Student: The target is the SUKH-4 immunity protein from Actinomycetes: MPTTDAEIDVALARLRSLGEQLPYPGVWLPAARAESTGIVLAEDEGLSRLAVDPATGAVSLLDDDGAEPVNSALAAFVACAEAYLAARAEADALPDDADDELEALGERLAERFRQLDPVSVGDENRFWSVAAEELGYGTT

The starting nanobody, numbered sequentially rather than by an antibody scheme, is: QLQLVESGGGLVQAGGSMRLSCAASRNLFFYWMGWHRQAPGKQRELVAKIGHGEIEYADSVKGRFTISRDNTKNTVYLQMNSLKVEDTAVYYCAAVSSVSGDEYWGQGTQVTVSS

Here is the predicted structure of the unmutated complex.
């Protein structure tokens, strides 16, 4: 589905408000930037960019050599981001020795991502797949 | 889980050059990557790191070592020039997840610089 400039601006404002707790290591832009490869929302200078294709709404992680799918729609990316942060808050409330509960939480988050958008966890190396796995095994 | 495998170490004369490689089992978009080293009887120390729009080097290697990465090959490199005997150490590739903060380490590769 096409995504309007207004929808992109609203989503970016929401994502900026979530900012530092999101798993992408790059910087969320103060305003969406149109480029030939899509509309860029965040970038890790010299390494990668998160961008939306306004014709389809798909969100991809871009580098010099190609694109990796992240979500089928911008709204789905925002929903996954909110689900991730809710799960992080739940994880932070667990006792330090609650390894089984943390692992179960990561598994539930991955399933939640699948329900929100199957593209988000389409293979083990997708952005949200890695986020869920590492949340569930993130204690040292 | 992310796995890291170092290669490229060995014996080199002082003043020489060597390139280390670190192959990762998945793409590197979400990781700060780095090289650490541990000389005999010493604590492990950061040598160089790359990610999040930054490159950082230990003072002892600035101007001599260069870290780089090739995302299409899931590989990080350490180019070491003008090697000194004090660079002798086991060199470890490391990754820090931007997602979890977890650290991942390779098995290490020995670099020996002879005078």
């Amino acid at each position: 589905m096409p995504t309007t400039d207004a929808e992109i601006d609203v989503a970016l404002a929401r994502l900026r408000s979530l900012g530092e707790q999101l798993p992408y290591p790059g910087v969320w832009l103060p305003a969406a930037r149109a480029e030939s490869t899509g509309i860029v929302l965040a970038e890790d200078e010299g390494l990668s960019r998160l961008a939306v294709d306004p014709a389809t709404g798909a969100v991809s992680l871009l580098d010099d050599d190609g694109a990796e799918p992240v979500n089928s729609a911008l709204a789905a990316f925002v929903a996954c981001a909110e689900a991730y942060l809710a799960a992080r808050a739940e994880a932070d409330a667990l006792p330090d020795d609650a390894d089984d509960e943390l692992e179960a939480l990561g598994e539930r988050l991955a399933e939640r991502f699948r329900q929100l958008d199957p593209v988000s966890v389409g293979d083990e190396n997708r952005f949200w797949s890695v986020a869920a796995e590492e949340l569930g095994y993130g204690t040292t | 889980q992310l796995q890291l495998v170092e290669s490229g170490g060995g014996l080199v004369q002082a003043g020489g050059s060597m390139r280390l490689s670190c192959a990762a089992s998945r793409n590197l978009f979400f990781y700060w990557m780095g090289w650490h080293r541990q000389a005999p009887g010493k604590q492990r120390e950061l040598v160089a790191k790359i990610g999040h729009g930054e490159i950082e080097y230990a003072d002892s290697v600035k101007g001599r070592f260069t870290i780089s990465r090739d995302n299409t090959k899931n590989t990080v490199y350490l180019q070491m020039n003008s090697l000194k005997v004090e660079d002798t150490a086991v060199y470890y590739c490391a990754a820090v997840s931007s997602v979890s903060g977890d650290e991942y380490w390779g098995q290490g590769t020995q670099v020996t610089v002879s005078s």

Tutor: Every structure and effect here comes from a computed prediction of the interface, not from measurement.

Student: What does H52Y do in the binder's CDR2?

Tutor: Predicted affinity decreases against the starting design, our reference. H52 rests on target P25 and hydrogen-bonds to its backbone, while its own backbone bonds to target D44. The tyrosine design has no reliable pose, so a poor fit for the larger ring is only an inference.

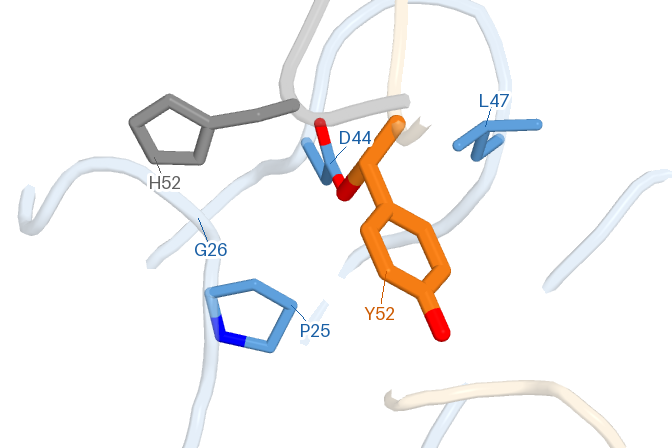
H52Y is shown with the old side chain in gray, the new in orange, and target residues, including P25 and D44, in blue. Dashes in these pictures mark polar contacts in a single prediction; only those that persist from model to model count as bonds in the text.

Student: And F29Y, in CDR1?

Tutor: Predicted affinity increases, making this the reference. The ring still lies against target S48 and L61, but trades contact with E68 for a hydrogen bond to D63. The added hydroxyl plausibly suits that carboxylate. Binder R26 also gains contact with target V130.

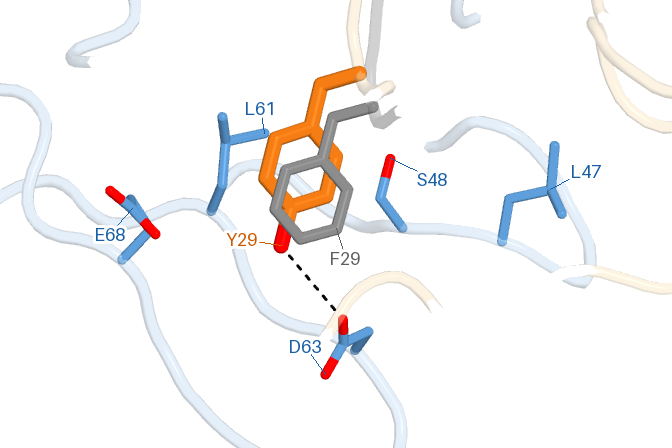
F29Y is shown with target S48, L61, D63 and E68.

Student: With Y29 in place, what about H52A?

Tutor: It lowers predicted affinity. Alanine keeps the backbone bond to target D44 but loses histidine's packing and hydrogen bond at P25. Binder W32 now touches that proline, apparently without making up the difference.

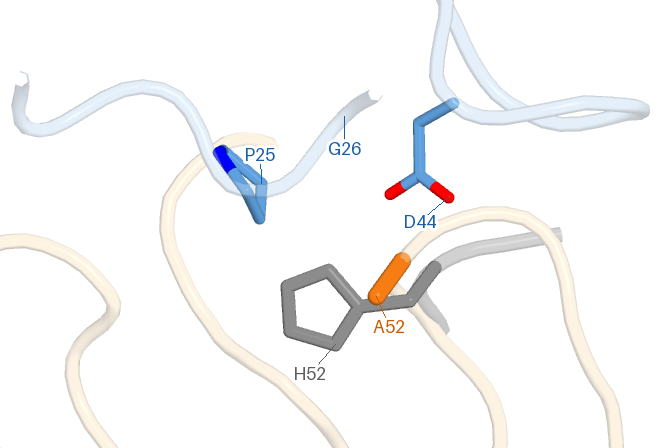
H52A appears beside target P25, G26 and D44.

Student: How does S98L fare in CDR3?

Tutor: Predicted affinity falls. Serine hydrogen-bonds to the backbone of target P23. Leucine is bulkier and has no hydroxyl, either of which might matter, but its placement is too uncertain to tell.

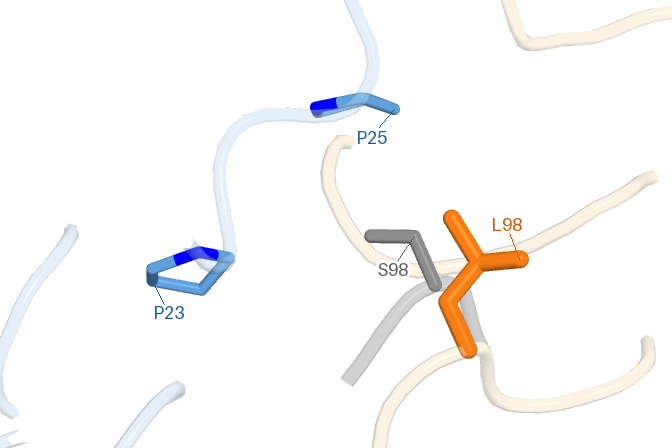
S98L is drawn with target P23 and P25.

Student: What about S97R, next door?

Tutor: Predicted affinity decreases sharply. S97 hydrogen-bonds to target E134. Arginine might seem a natural partner for glutamate, yet this design finds no dependable pose. The site probably has room for only a short side chain.

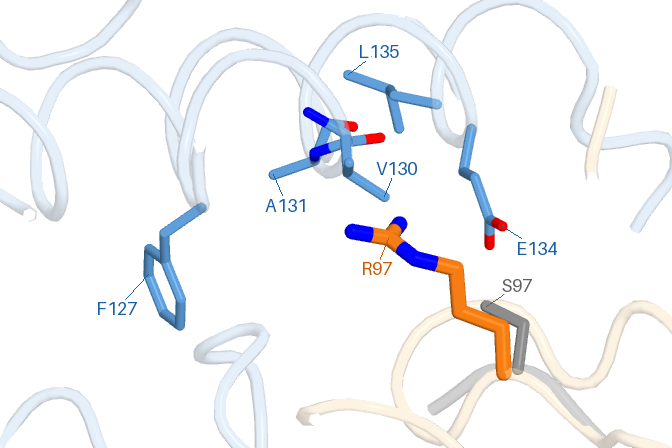
S97R is overlaid on the reference pose near target V130, A131 and E134.

Student: What happens with R26K in CDR1?

Tutor: There is a large decrease in predicted affinity. R26 forms a salt bridge with target E133 and leans on V130. Lysine keeps the charge, but its pose is unresolved. Arginine's reach and broad hydrogen-bonding group may be what this site needs.

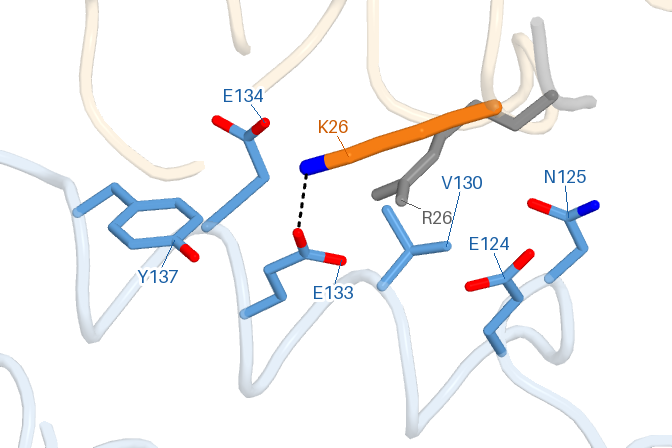
R26K is shown with target N125, V130 and E133.

Student: And its neighbour, N27S?

Tutor: Predicted affinity goes down. N27 hydrogen-bonds to the backbone of target N125, whereas serine, perhaps too short, only grazes N125 and E68. Binder I50 and N71 also lose their contacts with target L47.

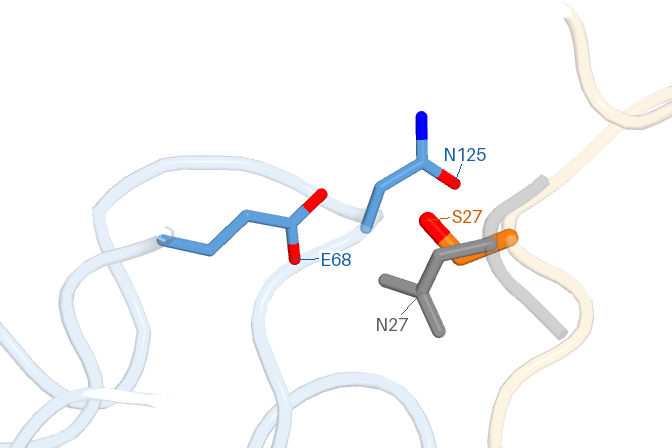
N27S appears with target E68 and N125.

Student: What does Y31A do in the same loop?

Tutor: Predicted affinity drops steeply. Y31 both presses against target E134 and hydrogen-bonds to it. Alanine lacks the ring and hydroxyl, which likely explains the drop, although the design yields no trustworthy pose.

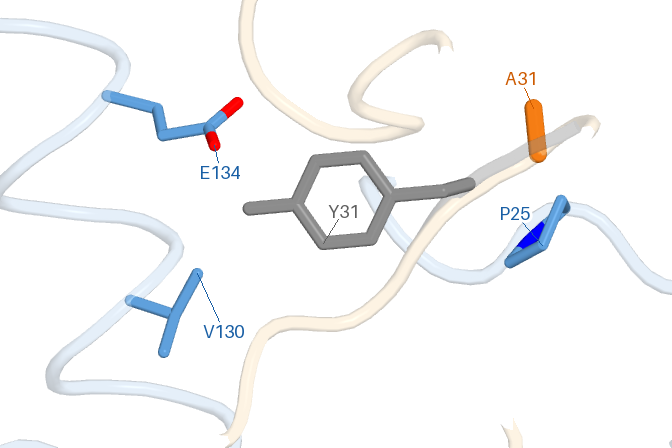
Y31A is overlaid on the reference pose beside target P25, V130 and E134.

Student: How about D102R in CDR3?

Tutor: Predicted affinity increases greatly, and the reference now carries Y29 and R102. Aspartate only brushes target Y137, G138 and T139, while arginine lies against Y137. Binder Q1, R26 and V99 gain hydrogen bonds to target Y137, N125 and T140, respectively, though binder N27 loses its bond. Arginine suits aromatic neighbours, and reversing a negative charge near this acidic target may also help.

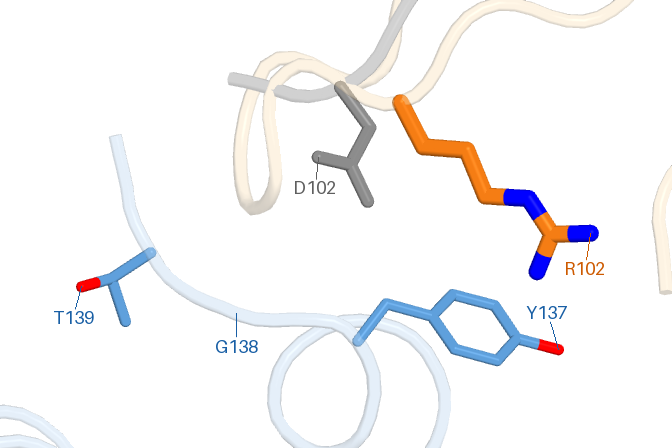
D102R is drawn with target Y137, G138 and T139.

Student: What if Y29F and S98P come together?

Tutor: Predicted affinity is essentially unchanged, so the reference stays. The pose shifts, and F29 meets target N125 in place of L47, S48, L61 and D63. Binder position 98 makes only glancing contact before and after. Binder Q1 loses its hydrogen bonds while L2 gains one to target Y137, so losses and gains may cancel.

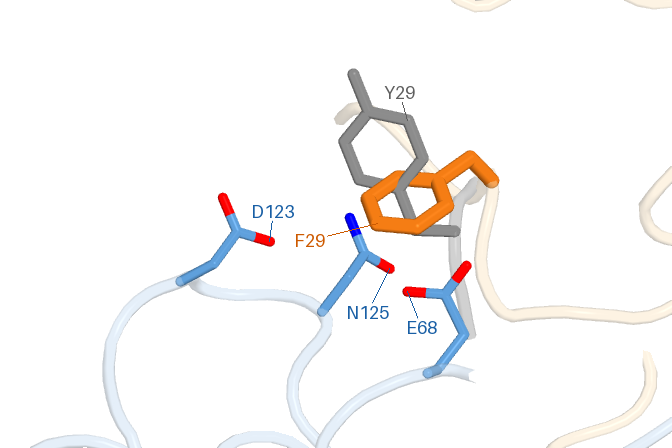
Y29F is shown near target E68, D123 and N125, with the old binder overlaid on the new pose.

Student: What does H52G do?

Tutor: It decreases predicted affinity. Glycine retains the backbone bond to target D44, but gives up histidine's side-chain bond to D44 and its packing against P25 and D44. As with alanine, losing the ring seems costly in this background.

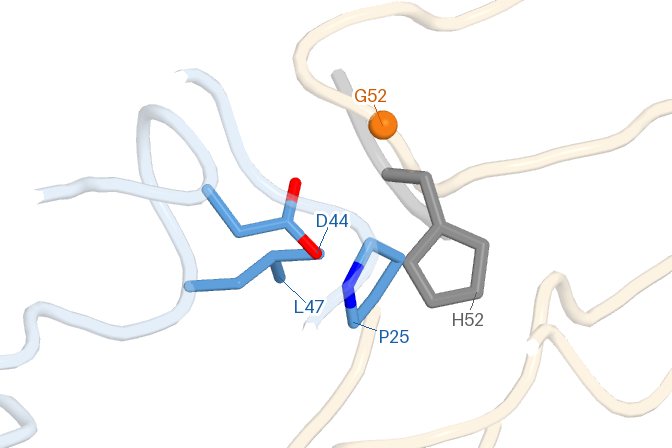
H52G appears beside target P25, D44 and L47.

Student: And S97R, now that the binder has R102?

Tutor: Again predicted affinity falls a long way. Serine's hydrogen bond to target E134 is present in the reference, and the arginine design cannot be placed reliably. That fits the idea of limited room.

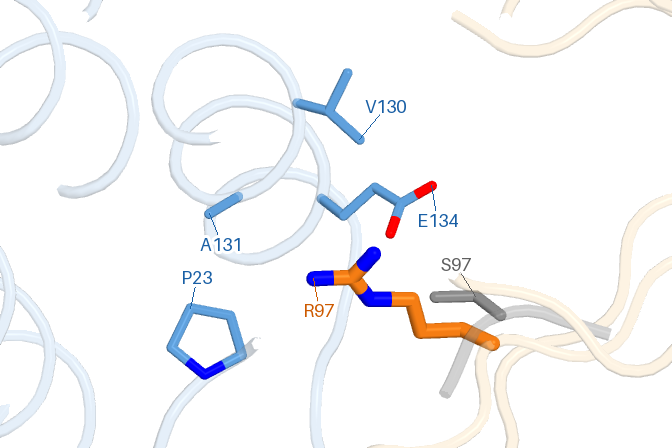
S97R is shown with target P23, V130, A131 and E134.

Student: What about pairing F30L with S98P?

Tutor: Predicted affinity decreases. The binder adopts a different pose, with L30 against target E68 and N125, away from the nonpolar patch of P23, F127, V130 and A131 that F30 covers. Binder P98 makes no consistent contact. This design alone cannot assign the loss to either substitution.

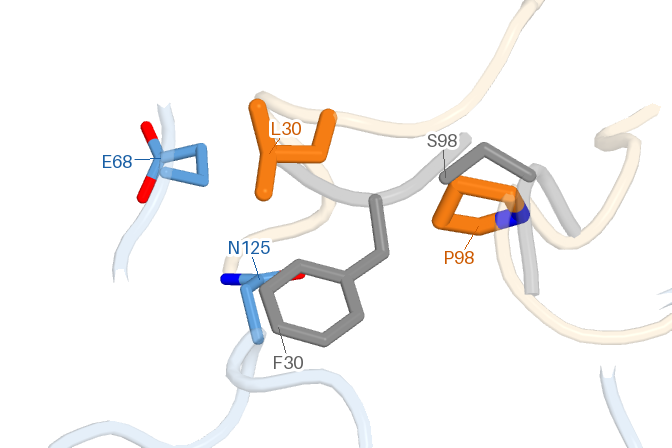
F30L and S98P are shown with target E68 and N125, the old binder overlaid on the new pose.

Student: How does S100T do in CDR3?

Tutor: The result is lower predicted affinity. Threonine keeps the hydrogen bond to target E134, but packs against that residue instead of Y137 and G138. Binder V99 also loses its backbone bond to target T140, so the extra methyl may displace the loop.

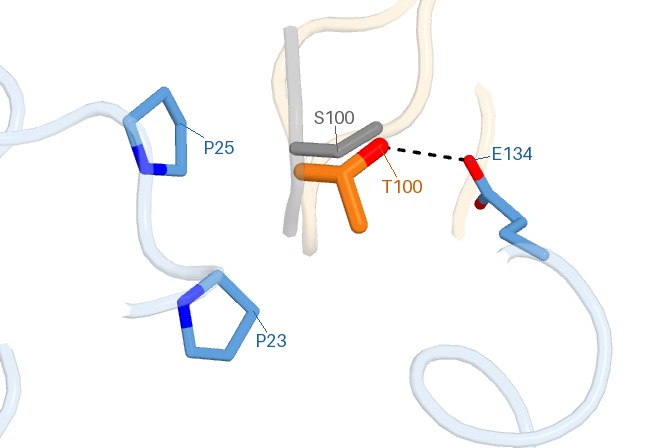
S100T is shown near target P23, P25 and E134, with the old binder overlaid on the new pose.

Student: And F30L by itself?

Tutor: Predicted affinity holds about level, and the reference keeps F30. Leucine covers the same target residues, P23, F127, V130 and A131, suggesting that this patch needs nonpolar bulk but not aromaticity. The preceding pair's loss therefore seems to depend on including S98P.

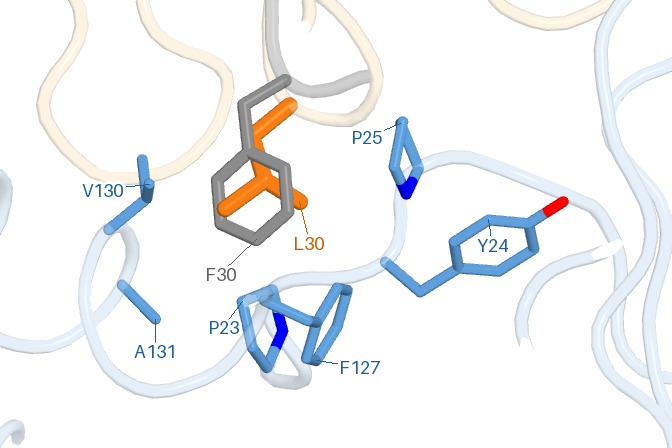
F30L is drawn with target P23, F127, V130 and A131.

Student: What about F30L together with H52G?

Tutor: Predicted affinity increases, and this becomes the reference. L30 holds the nonpolar patch and adds target Y24, while G52 keeps only the backbone bond to target D44. Binder R26 and N27 gain hydrogen bonds to the backbones of target E124 and N125. Separately, one substitution is neutral and the other unfavorable. Two smaller residues might let the loops settle differently, but the contacts do not fully explain the gain.

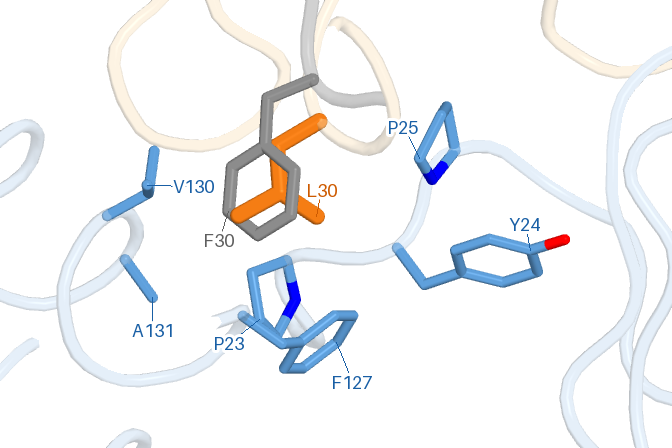
F30L is shown with target P23, Y24, F127, V130 and A131.

Student: Which design ranks highest overall?

Tutor: The one with F29Y, F30L, H52G and D102R. Its interface is confidently modelled, and its predicted affinity is far above the starting design's: QLQLVESGGGLVQAGGSMRLSCAASRNLYLYWMGWHRQAPGKQRELVAKIGGGEIEYADSVKGRFTISRDNTKNTVYLQMNSLKVEDTAVYYCAAVSSVSGREYWGQGTQVTVSS

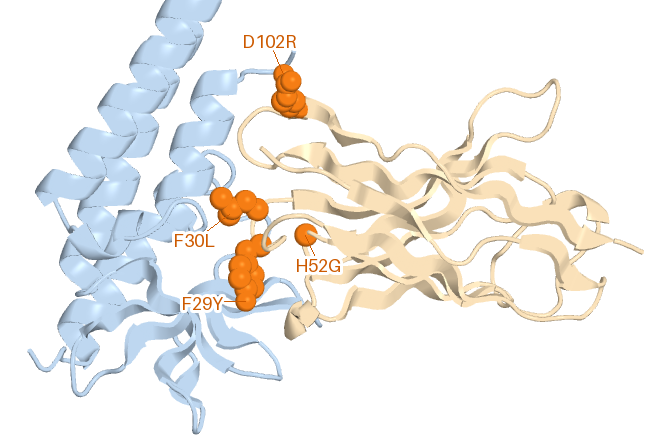
The whole complex is shown with the target in pale blue, the binder in pale orange, and side chains that differ from the start as orange spheres.

Student: So what does this target want from a binder?

Tutor: The predictions favor polar partners for the target's helical glutamates: binder R26 for E133, and Y31, S97 and Y104 around E134. Beside these, binder L30 and V99 cover nonpolar surface around target P23 and A131. Tyrosine at binder position 29 adds a hydrogen bond to target D63, and arginine at 102, against target Y137, gives the largest predicted gain. CDR2 holds target D44 through its backbone, with glycine favored at 52 only alongside L30, and histidine preferred alongside F30.

In the binder, the predictions argue against enlarging the CDR3 serines through S97R, S98L or S100T, trimming N27 or Y31, and treating lysine as a stand-in for R26. They also favor judging substitutions in combination, since a pair can behave unlike either member alone.